# Mutating a minibinder against a Populus Bet v I/Major latex protein domain

The target was a Bet v I/Major latex protein domain-containing protein from Populus.

Target sequence: MGVITLENEFAVAVAPAKLFKAYCLEIDTLLPKILPEHIKSSEIIEGNGGPGTIRKITFAEGKELSYAKQKIEAIDEENLTYSFSLIEANVWKDAVEKVTYEHKFVPTPEGGSICKRTSTYYIKGDA

Starting minibinder sequence: MKKKKKKKRKKEIQKILSQIEGSMQGIPLGTIYYLSVKDGTEVDEKKIYKKIKESLKKLEKKIKKL

Predicted structure:
Amino acid sequence: MGVITLENEFAVAVAPAKLFKAYCLEIDTLLPKILPEHIKSSEIIEGNGGPGTIRKITFAEGKELSYAKQKIEAIDEENLTYSFSLIEANVWKDAVEKVTYEHKFVPTPEGGSICKRTSTYYIKGDA
Amino acid sequence: MKKKKKKKRKKEIQKILSQIEGSMQGIPLGTIYYLSVKDGTEVDEKKIYKKIKESLKKLEKKIKKL
């Protein structure tokens, strides 16, 4: 079992609460409208939007990754953190156990944000 | 030839993880772009694309160390 962790940051002029609202709370209604060349649909298949919710994201046609199922792990509106895992994807084959994503939205003095994202890939071993 | 099988496995893993990371990184960056334009804030689209490429490069380096 291999574990790979990536850390990424992106600084933007959009306020942290606005980013959190759009990315974490409005994903099902916003995403296909704002990213139609990337996302075909995003729909809840289990749960009500809180932790434990499972969403199916269907990507635009022509993508190698055509769908993924995400499970919401944690939503912390006070600290502006958001975690979910991918529990299924069409490209996984026998290579991936799961992928987790952790997000933190940090305010800047200028009124914008630093979006911090940690991605962790859990890779199945040859057994 | 066990070394050849392990090298092929790493190439397979790299392909799969790159497909996942590329698509999953696009969602937050695309959302950021959309909100920035809506707020009238200029965002250099090239910076967003560059960030996706940087993430894929980091992933490649980490896979080589497996």

All structures and binding effects described here were predicted by computation, and none was measured.

## 1. Positions 32, 36 and 59

The binder was modified with valine in place of Ile32, phenylalanine in place of Ser36 and phenylalanine in place of Leu59, and its predicted affinity held steady. The smaller Val32 kept target Phe10 but lost Val12 and Leu19. Phe36 found no lasting partner, while Phe59 met target Leu6 and Tyr121 as leucine had. The starting design remained the incumbent, the best so far.

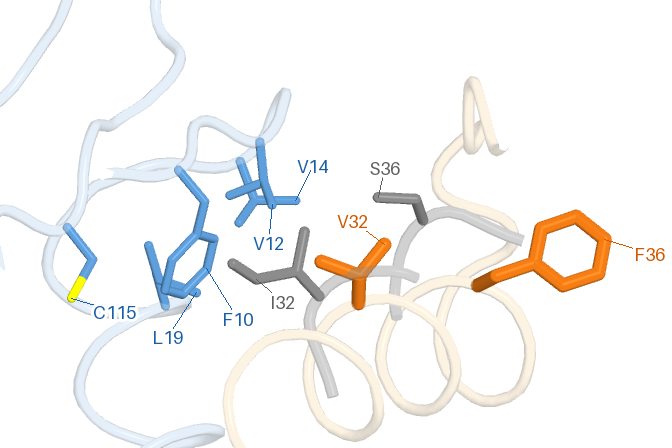
Valine in place of Ile32 and phenylalanine in place of Ser36, with old side chains gray, new ones orange, and target residues including Phe10, Val12 and Leu19 blue. Only one of the repeated predictions is pictured each time, with dashes for its possible hydrogen bonds; the description keeps to bonds found in a majority of the models.

## 2. Position 13

For valine in place of Ile13, the model returned essentially unaltered binding. Both branched side chains rested against target Ile123, suggesting that isoleucine's extra carbon contributed little. The mutation was not kept.

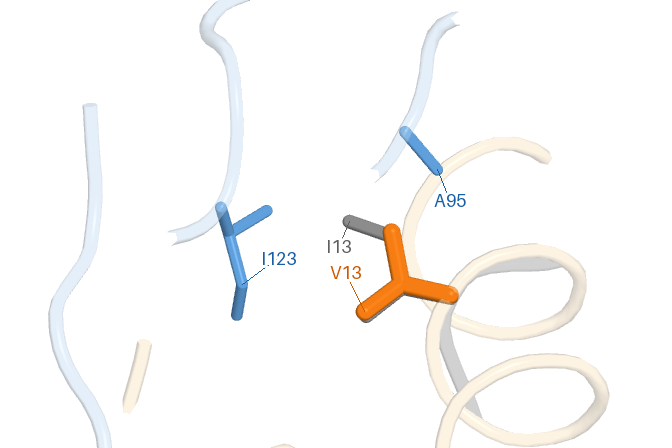
Valine in place of Ile13, with target Ala95 and Ile123.

## 3. Positions 29, 39 and 59

Against the incumbent, phenylalanine in place of Leu29, alanine in place of Asp39 and histidine in place of Leu59 likely lost on predicted binding. Position 29 let go of target Phe10, and alanine could not keep the salt bridge to target Lys18. His59 retained target Leu6 but exchanged Tyr121 for Asn8 and a hydrogen bond to the Glu7 backbone. Any of these changes could have mattered.

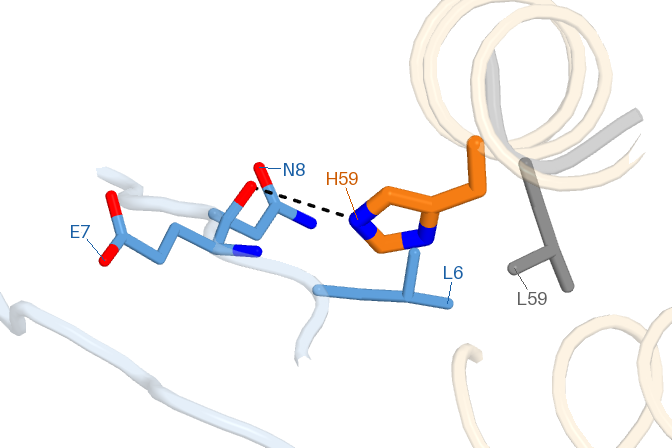
Histidine in place of Leu59, with target Leu6, Glu7 and Asn8 and the old binder overlaid on the new pose.

## 4. Positions 17, 35 and 62

Isoleucine in place of Leu17, glutamate in place of Leu35 and tryptophan in place of Lys62 appeared to impair modelled binding. Ile17 traded target Ile123 for Ile4. Glu35 lost target Leu19 and brought a negative charge near target Glu26, a plausible source of repulsion. Trp62 gave up target Ile4 and a hydrogen bond to the Thr5 backbone. The binder also shifted, further obscuring the cause.

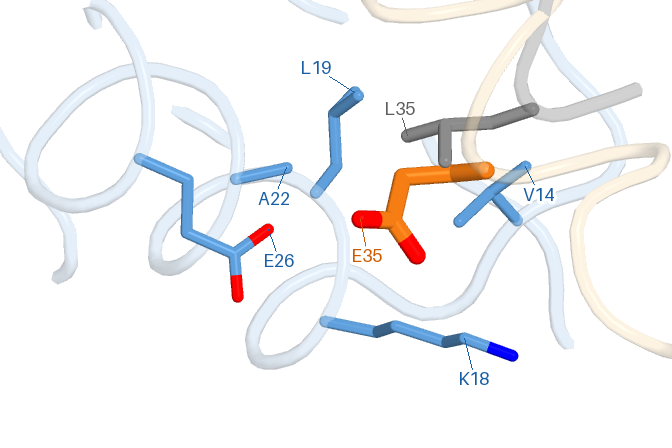
Glutamate in place of Leu35, with target Lys18, Leu19, Ala22 and Glu26.

## 5. Positions 9, 20 and 62

The binder received glutamate in place of Arg9, leucine in place of Ile20 and arginine in place of Lys62, and its computed affinity stayed level. Glu9 lost the salt bridges to target Asp94 and Asp126. Leu20 left target Val91 but reached Leu65 and Leu86, and Arg62 preserved the bond to the target's Thr5 backbone. Either the bridges were worth little or gains offset them. The incumbent stayed.

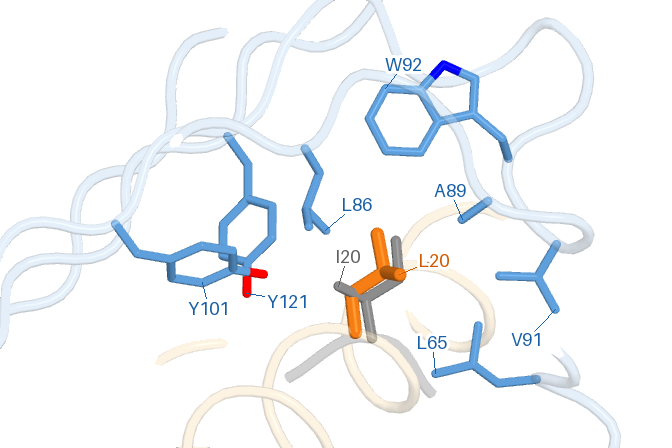
Leucine in place of Ile20, with target Leu65, Leu86, Val91, Trp92 and Tyr121.

## 6. Positions 13, 17 and 47

Model output for tyrosine in place of both Ile13 and Leu17, with leucine in place of Lys47, indicated impaired binding. Tyr13 left target Ile123 and hydrogen-bonded to Asp94, while Tyr17 left target Tyr121 and bonded to the Ala95 backbone. Position 47 had no persistent partner either way. The new polar bonds perhaps failed to repay the lost hydrophobic packing.

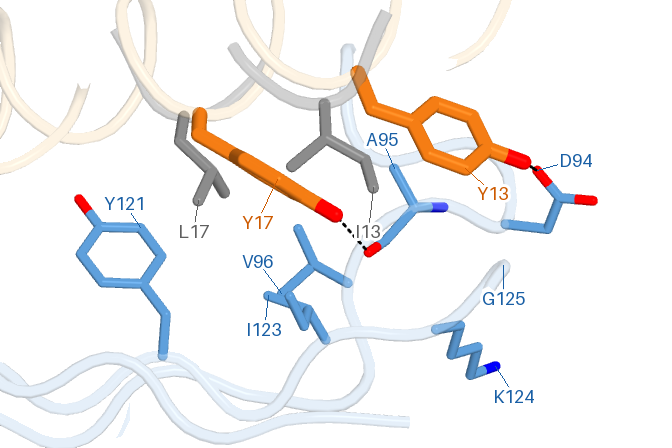
Tyrosine in place of Ile13 and Leu17, with target Asp94, Ala95, Tyr121 and Ile123.

## 7. Positions 12, 55 and 63

Arginine in place of Glu12, phenylalanine in place of Ser55 and valine in place of Ile63 likely tied with the incumbent on predicted binding. Arg12 turned a like-charge pairing with target Asp94 into a salt bridge. Phe55 replaced a hydrogen bond to target Asn8 with packing against Leu6 and Asn8, and Val63 kept target Ile4. Despite the better charge match, the set brought no net gain and was dropped.

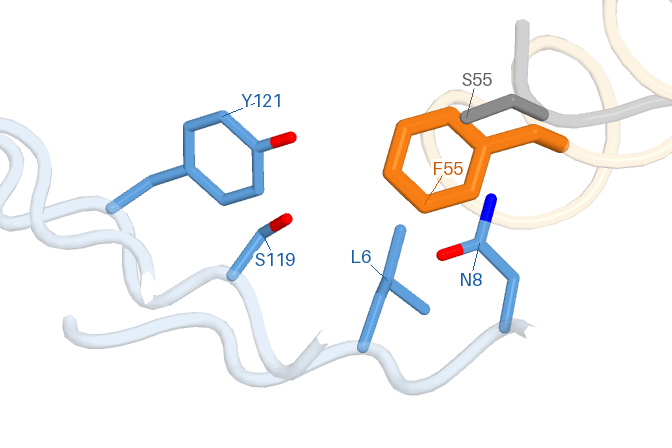
Phenylalanine in place of Ser55, with target Leu6, Asn8, Ser119 and Tyr121.

## 8. Position 35

Tryptophan in place of Leu35 appeared to leave modelled binding unchanged. The ring kept target Val14, Lys18 and Ala22 but missed Leu19. This patch seemed to accept a larger hydrophobic group without rewarding it, and leucine stayed.

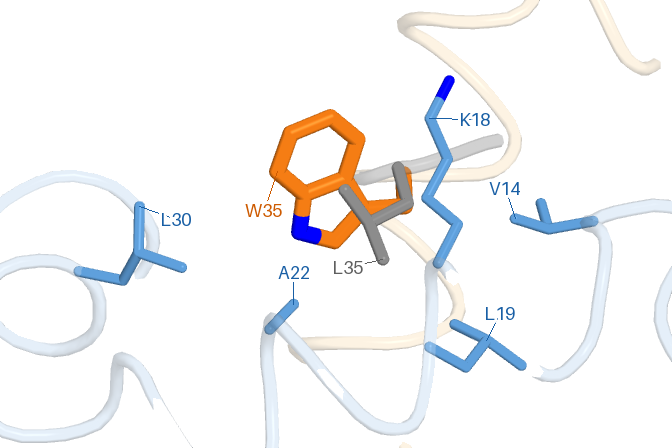
Tryptophan in place of Leu35, with target Val14, Lys18, Leu19 and Ala22.

## 9. Positions 34, 35 and 48

With proline in place of Tyr34, histidine in place of Leu35 and valine in place of Ile48, predicted affinity fell sharply. Position 34 moved from target Ile34 to Val12 and Ala13, His35 lost all of leucine's contacts, and position 48 remained uninvolved. Binder Asp39 also lost its bridge to target Lys18. Proline cannot donate a backbone hydrogen bond and may have distorted the first helix, although it was not tested alone.

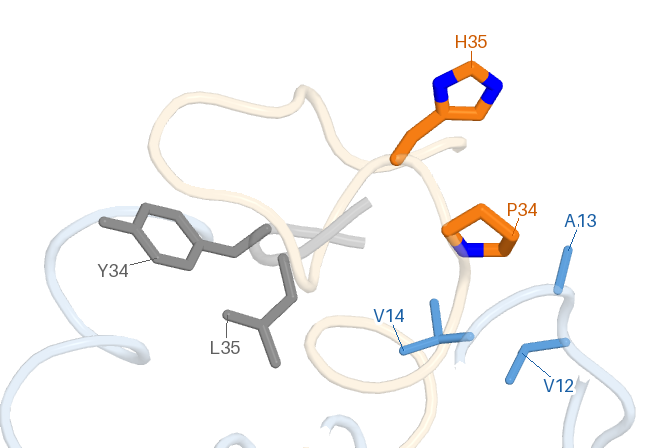
Proline in place of Tyr34 and histidine in place of Leu35, with target Val12, Ala13 and Val14 and the old binder overlaid on the new pose.

## 10. Position 28

For leucine in place of Pro28, the model returned improved binding. Proline had touched only target Tyr23, whereas leucine also reached Phe10, Cys115 and Arg117. The longer hydrophobic side chain probably filled unused space, and removing a proline may also have steadied the first helix. This candidate became the incumbent.

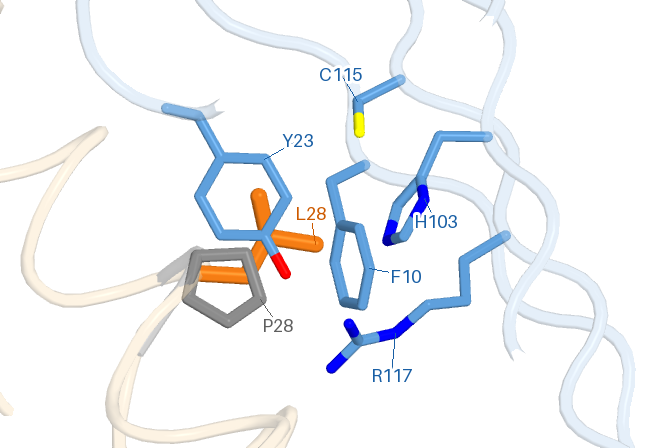
Leucine in place of Pro28, with target Phe10, Tyr23, Cys115 and Arg117.

## 11. Position 17

Against the new incumbent, lysine in place of Leu17 likely lost on predicted binding, and by a wide margin. Lysine kept target Tyr121 but exchanged Ile123 for Ile4. Taking a charged group out of water and setting it among largely nonpolar neighbours is costly, which probably explained the large effect of this single mutation.

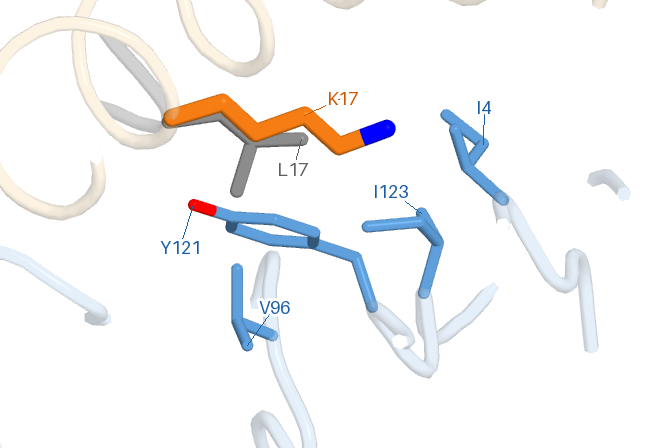
Lysine in place of Leu17, with target Ile4, Val96, Tyr121 and Ile123.

## 12. Positions 16, 31 and 39

Methionine in place of Ile16, aspartate in place of Thr31 and tyrosine in place of Asp39 appeared to impair modelled binding severely. Met16 added target Ala95 to Val91 and Trp92. Asp31 added target Ile34 and a hydrogen bond to the Tyr23 backbone, while Tyr39 touched target Lys18 without the former salt bridge. That missing bridge, or a carboxylate among nonpolar residues at position 31, may have outweighed the added contacts.

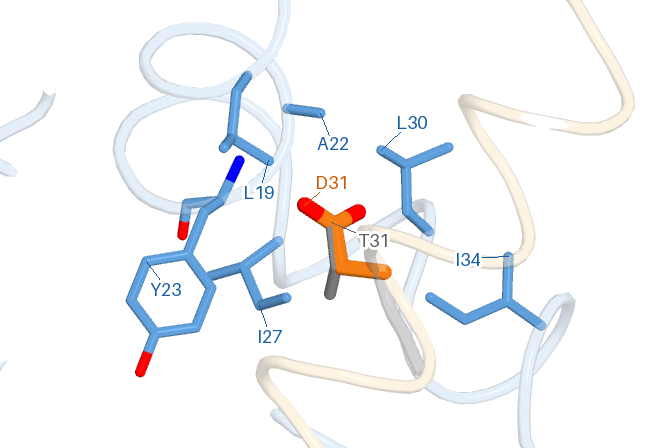
Aspartate in place of Thr31, with target Ala22, Tyr23 and Ile34.

## 13. Position 26

The binder was altered by arginine in place of Gly26, and its expected affinity held steady. Glycine had only grazed target Leu35, and arginine lay against target His38. There seemed to be room for a long side chain but little to gain, and glycine remained.

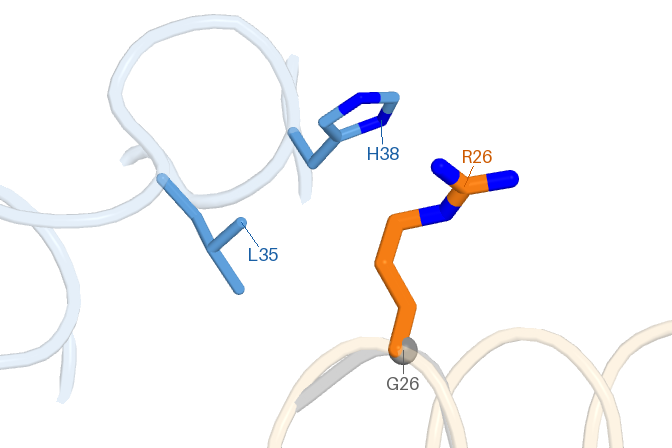
Arginine in place of Gly26, with target Leu35 and His38.

## 14. Positions 27, 32 and 66

Model output for phenylalanine in place of Ile27, leucine in place of Ile32 and isoleucine in place of Leu66 showed weaker binding. Phe27 added target Ile57 to Leu31 and Ile39, Leu32 lost target Leu19, and Ile66 kept target Ile4. Nearby, binder Leu28 parted from target Cys115 and Arg117, and binder Leu29 from target Phe10, so the cost may have come partly through disturbed neighbours.

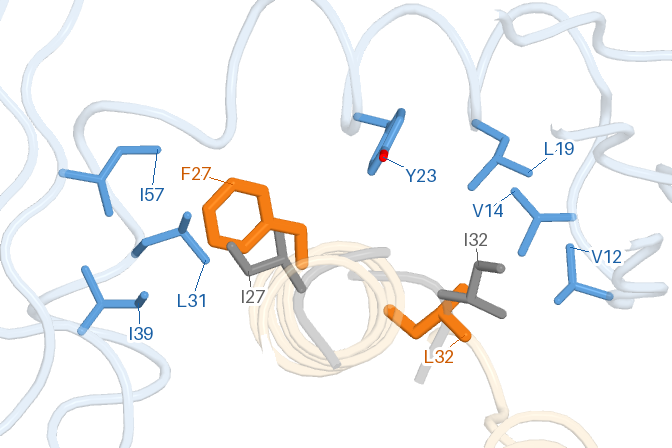
Phenylalanine in place of Ile27 and leucine in place of Ile32, with target Val12, Leu19, Leu31, Ile39 and Ile57.

## 15. Positions 25, 51 and 58

Against the incumbent, leucine in place of Gln25, glutamine in place of Lys51 and glutamate in place of Lys58 likely won on predicted binding. Leu25 kept target Phe10 and added Arg117, which also formed a salt bridge with binder Glu21. Gln51 stayed against target Phe10. Glu58 traded hydrogen bonds to target Asn8 and the Glu7 backbone for contact with Leu6. Better nonpolar packing was a plausible cause, but no mutation could be credited separately. All three entered the new incumbent.

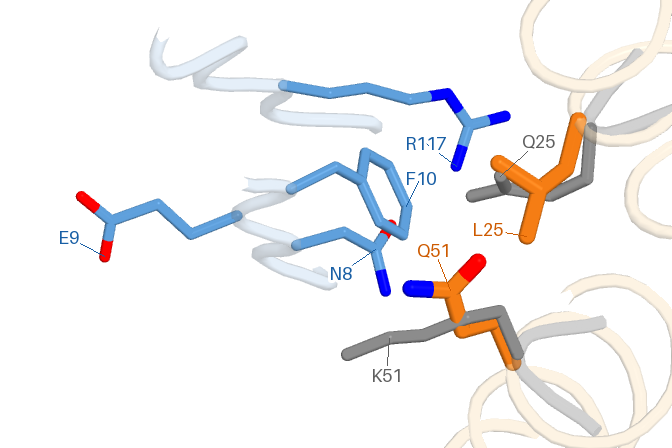
Leucine in place of Gln25 and glutamine in place of Lys51, with target Asn8, Glu9, Phe10 and Arg117.

## 16. Positions 28, 32 and 58

Alanine in place of Leu28, phenylalanine in place of Ile32 and arginine in place of Glu58 appeared to weaken computed binding. Ala28 kept only target Tyr23, losing Phe10 and Cys115. Phe32 added target Tyr23, Phe105 and Cys115, and Arg58 restored the bonds to target Glu7 and Asn8. Binder Glu21 and Asp39 lost their salt bridges. Shortening residue 28 plausibly undid the earlier packing gain, though the other mutations could have contributed.

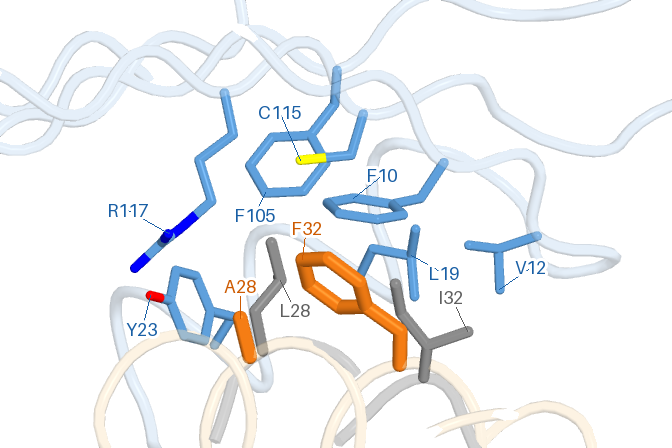
Alanine in place of Leu28 and phenylalanine in place of Ile32, with target Phe10, Tyr23, Phe105 and Cys115.

## 17. Position 32

With only phenylalanine in place of Ile32, predicted affinity stayed about the same. The ring retained target Val12 and Leu19 and added Phe10, Phe105 and Cys115, so contacts alone did not explain the tie. The result pointed to Ala28, Arg58 or the combination as the previous candidate's problem. Isoleucine was retained.

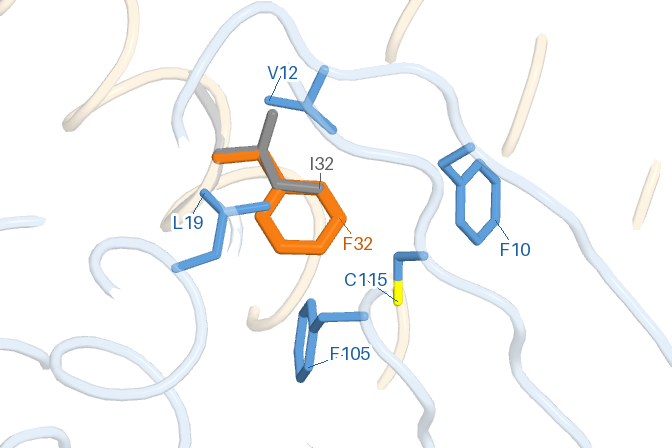
Phenylalanine in place of Ile32, with target Phe10, Val12, Leu19, Phe105 and Cys115.

## What the predictions favored

Candidate 15 was the best overall, with far better predicted binding than the start. It carried leucine in place of both Gln25 and Pro28, glutamine in place of Lys51 and glutamate in place of Lys58.

Final sequence: MKKKKKKKRKKEIQKILSQIEGSMLGILLGTIYYLSVKDGTEVDEKKIYKQIKESLKELEKKIKKL

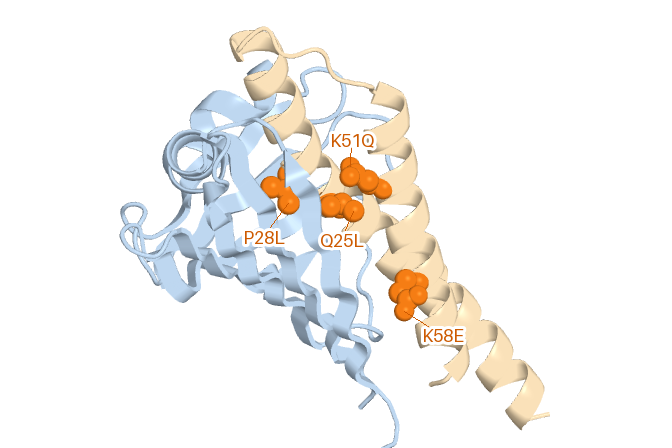
The final complex, with the target pale blue, the binder pale orange and side chains that differ from the start as orange spheres.

The predictions favored a long first helix with a hydrophobic face. The clearest evidence supported leucine at binder position 17, against target Tyr121 and Ile123, and at 28, against target Phe10, Tyr23 and Cys115. Binder Ile16, Ile20, Met24, Leu25, Ile27 and Leu29 extended that face, while positions 13, 32 and 35 tolerated some change in hydrophobic size.

Around it, binder Glu21 and Asp39 paired with target Arg117 and Lys18, and binder Leu59 and Lys62 on the second helix covered target Ile4 and Leu6, though none was tested alone.

The predictions argued most directly against lysine at binder position 17. Combined mutations also cautioned against acids at 31 or 35, a small residue at 28 and proline within the first helix. Extra bulk or hydrogen bonds did not reliably help, and the favored design matched the target's nonpolar patches mostly with medium-sized aliphatic side chains.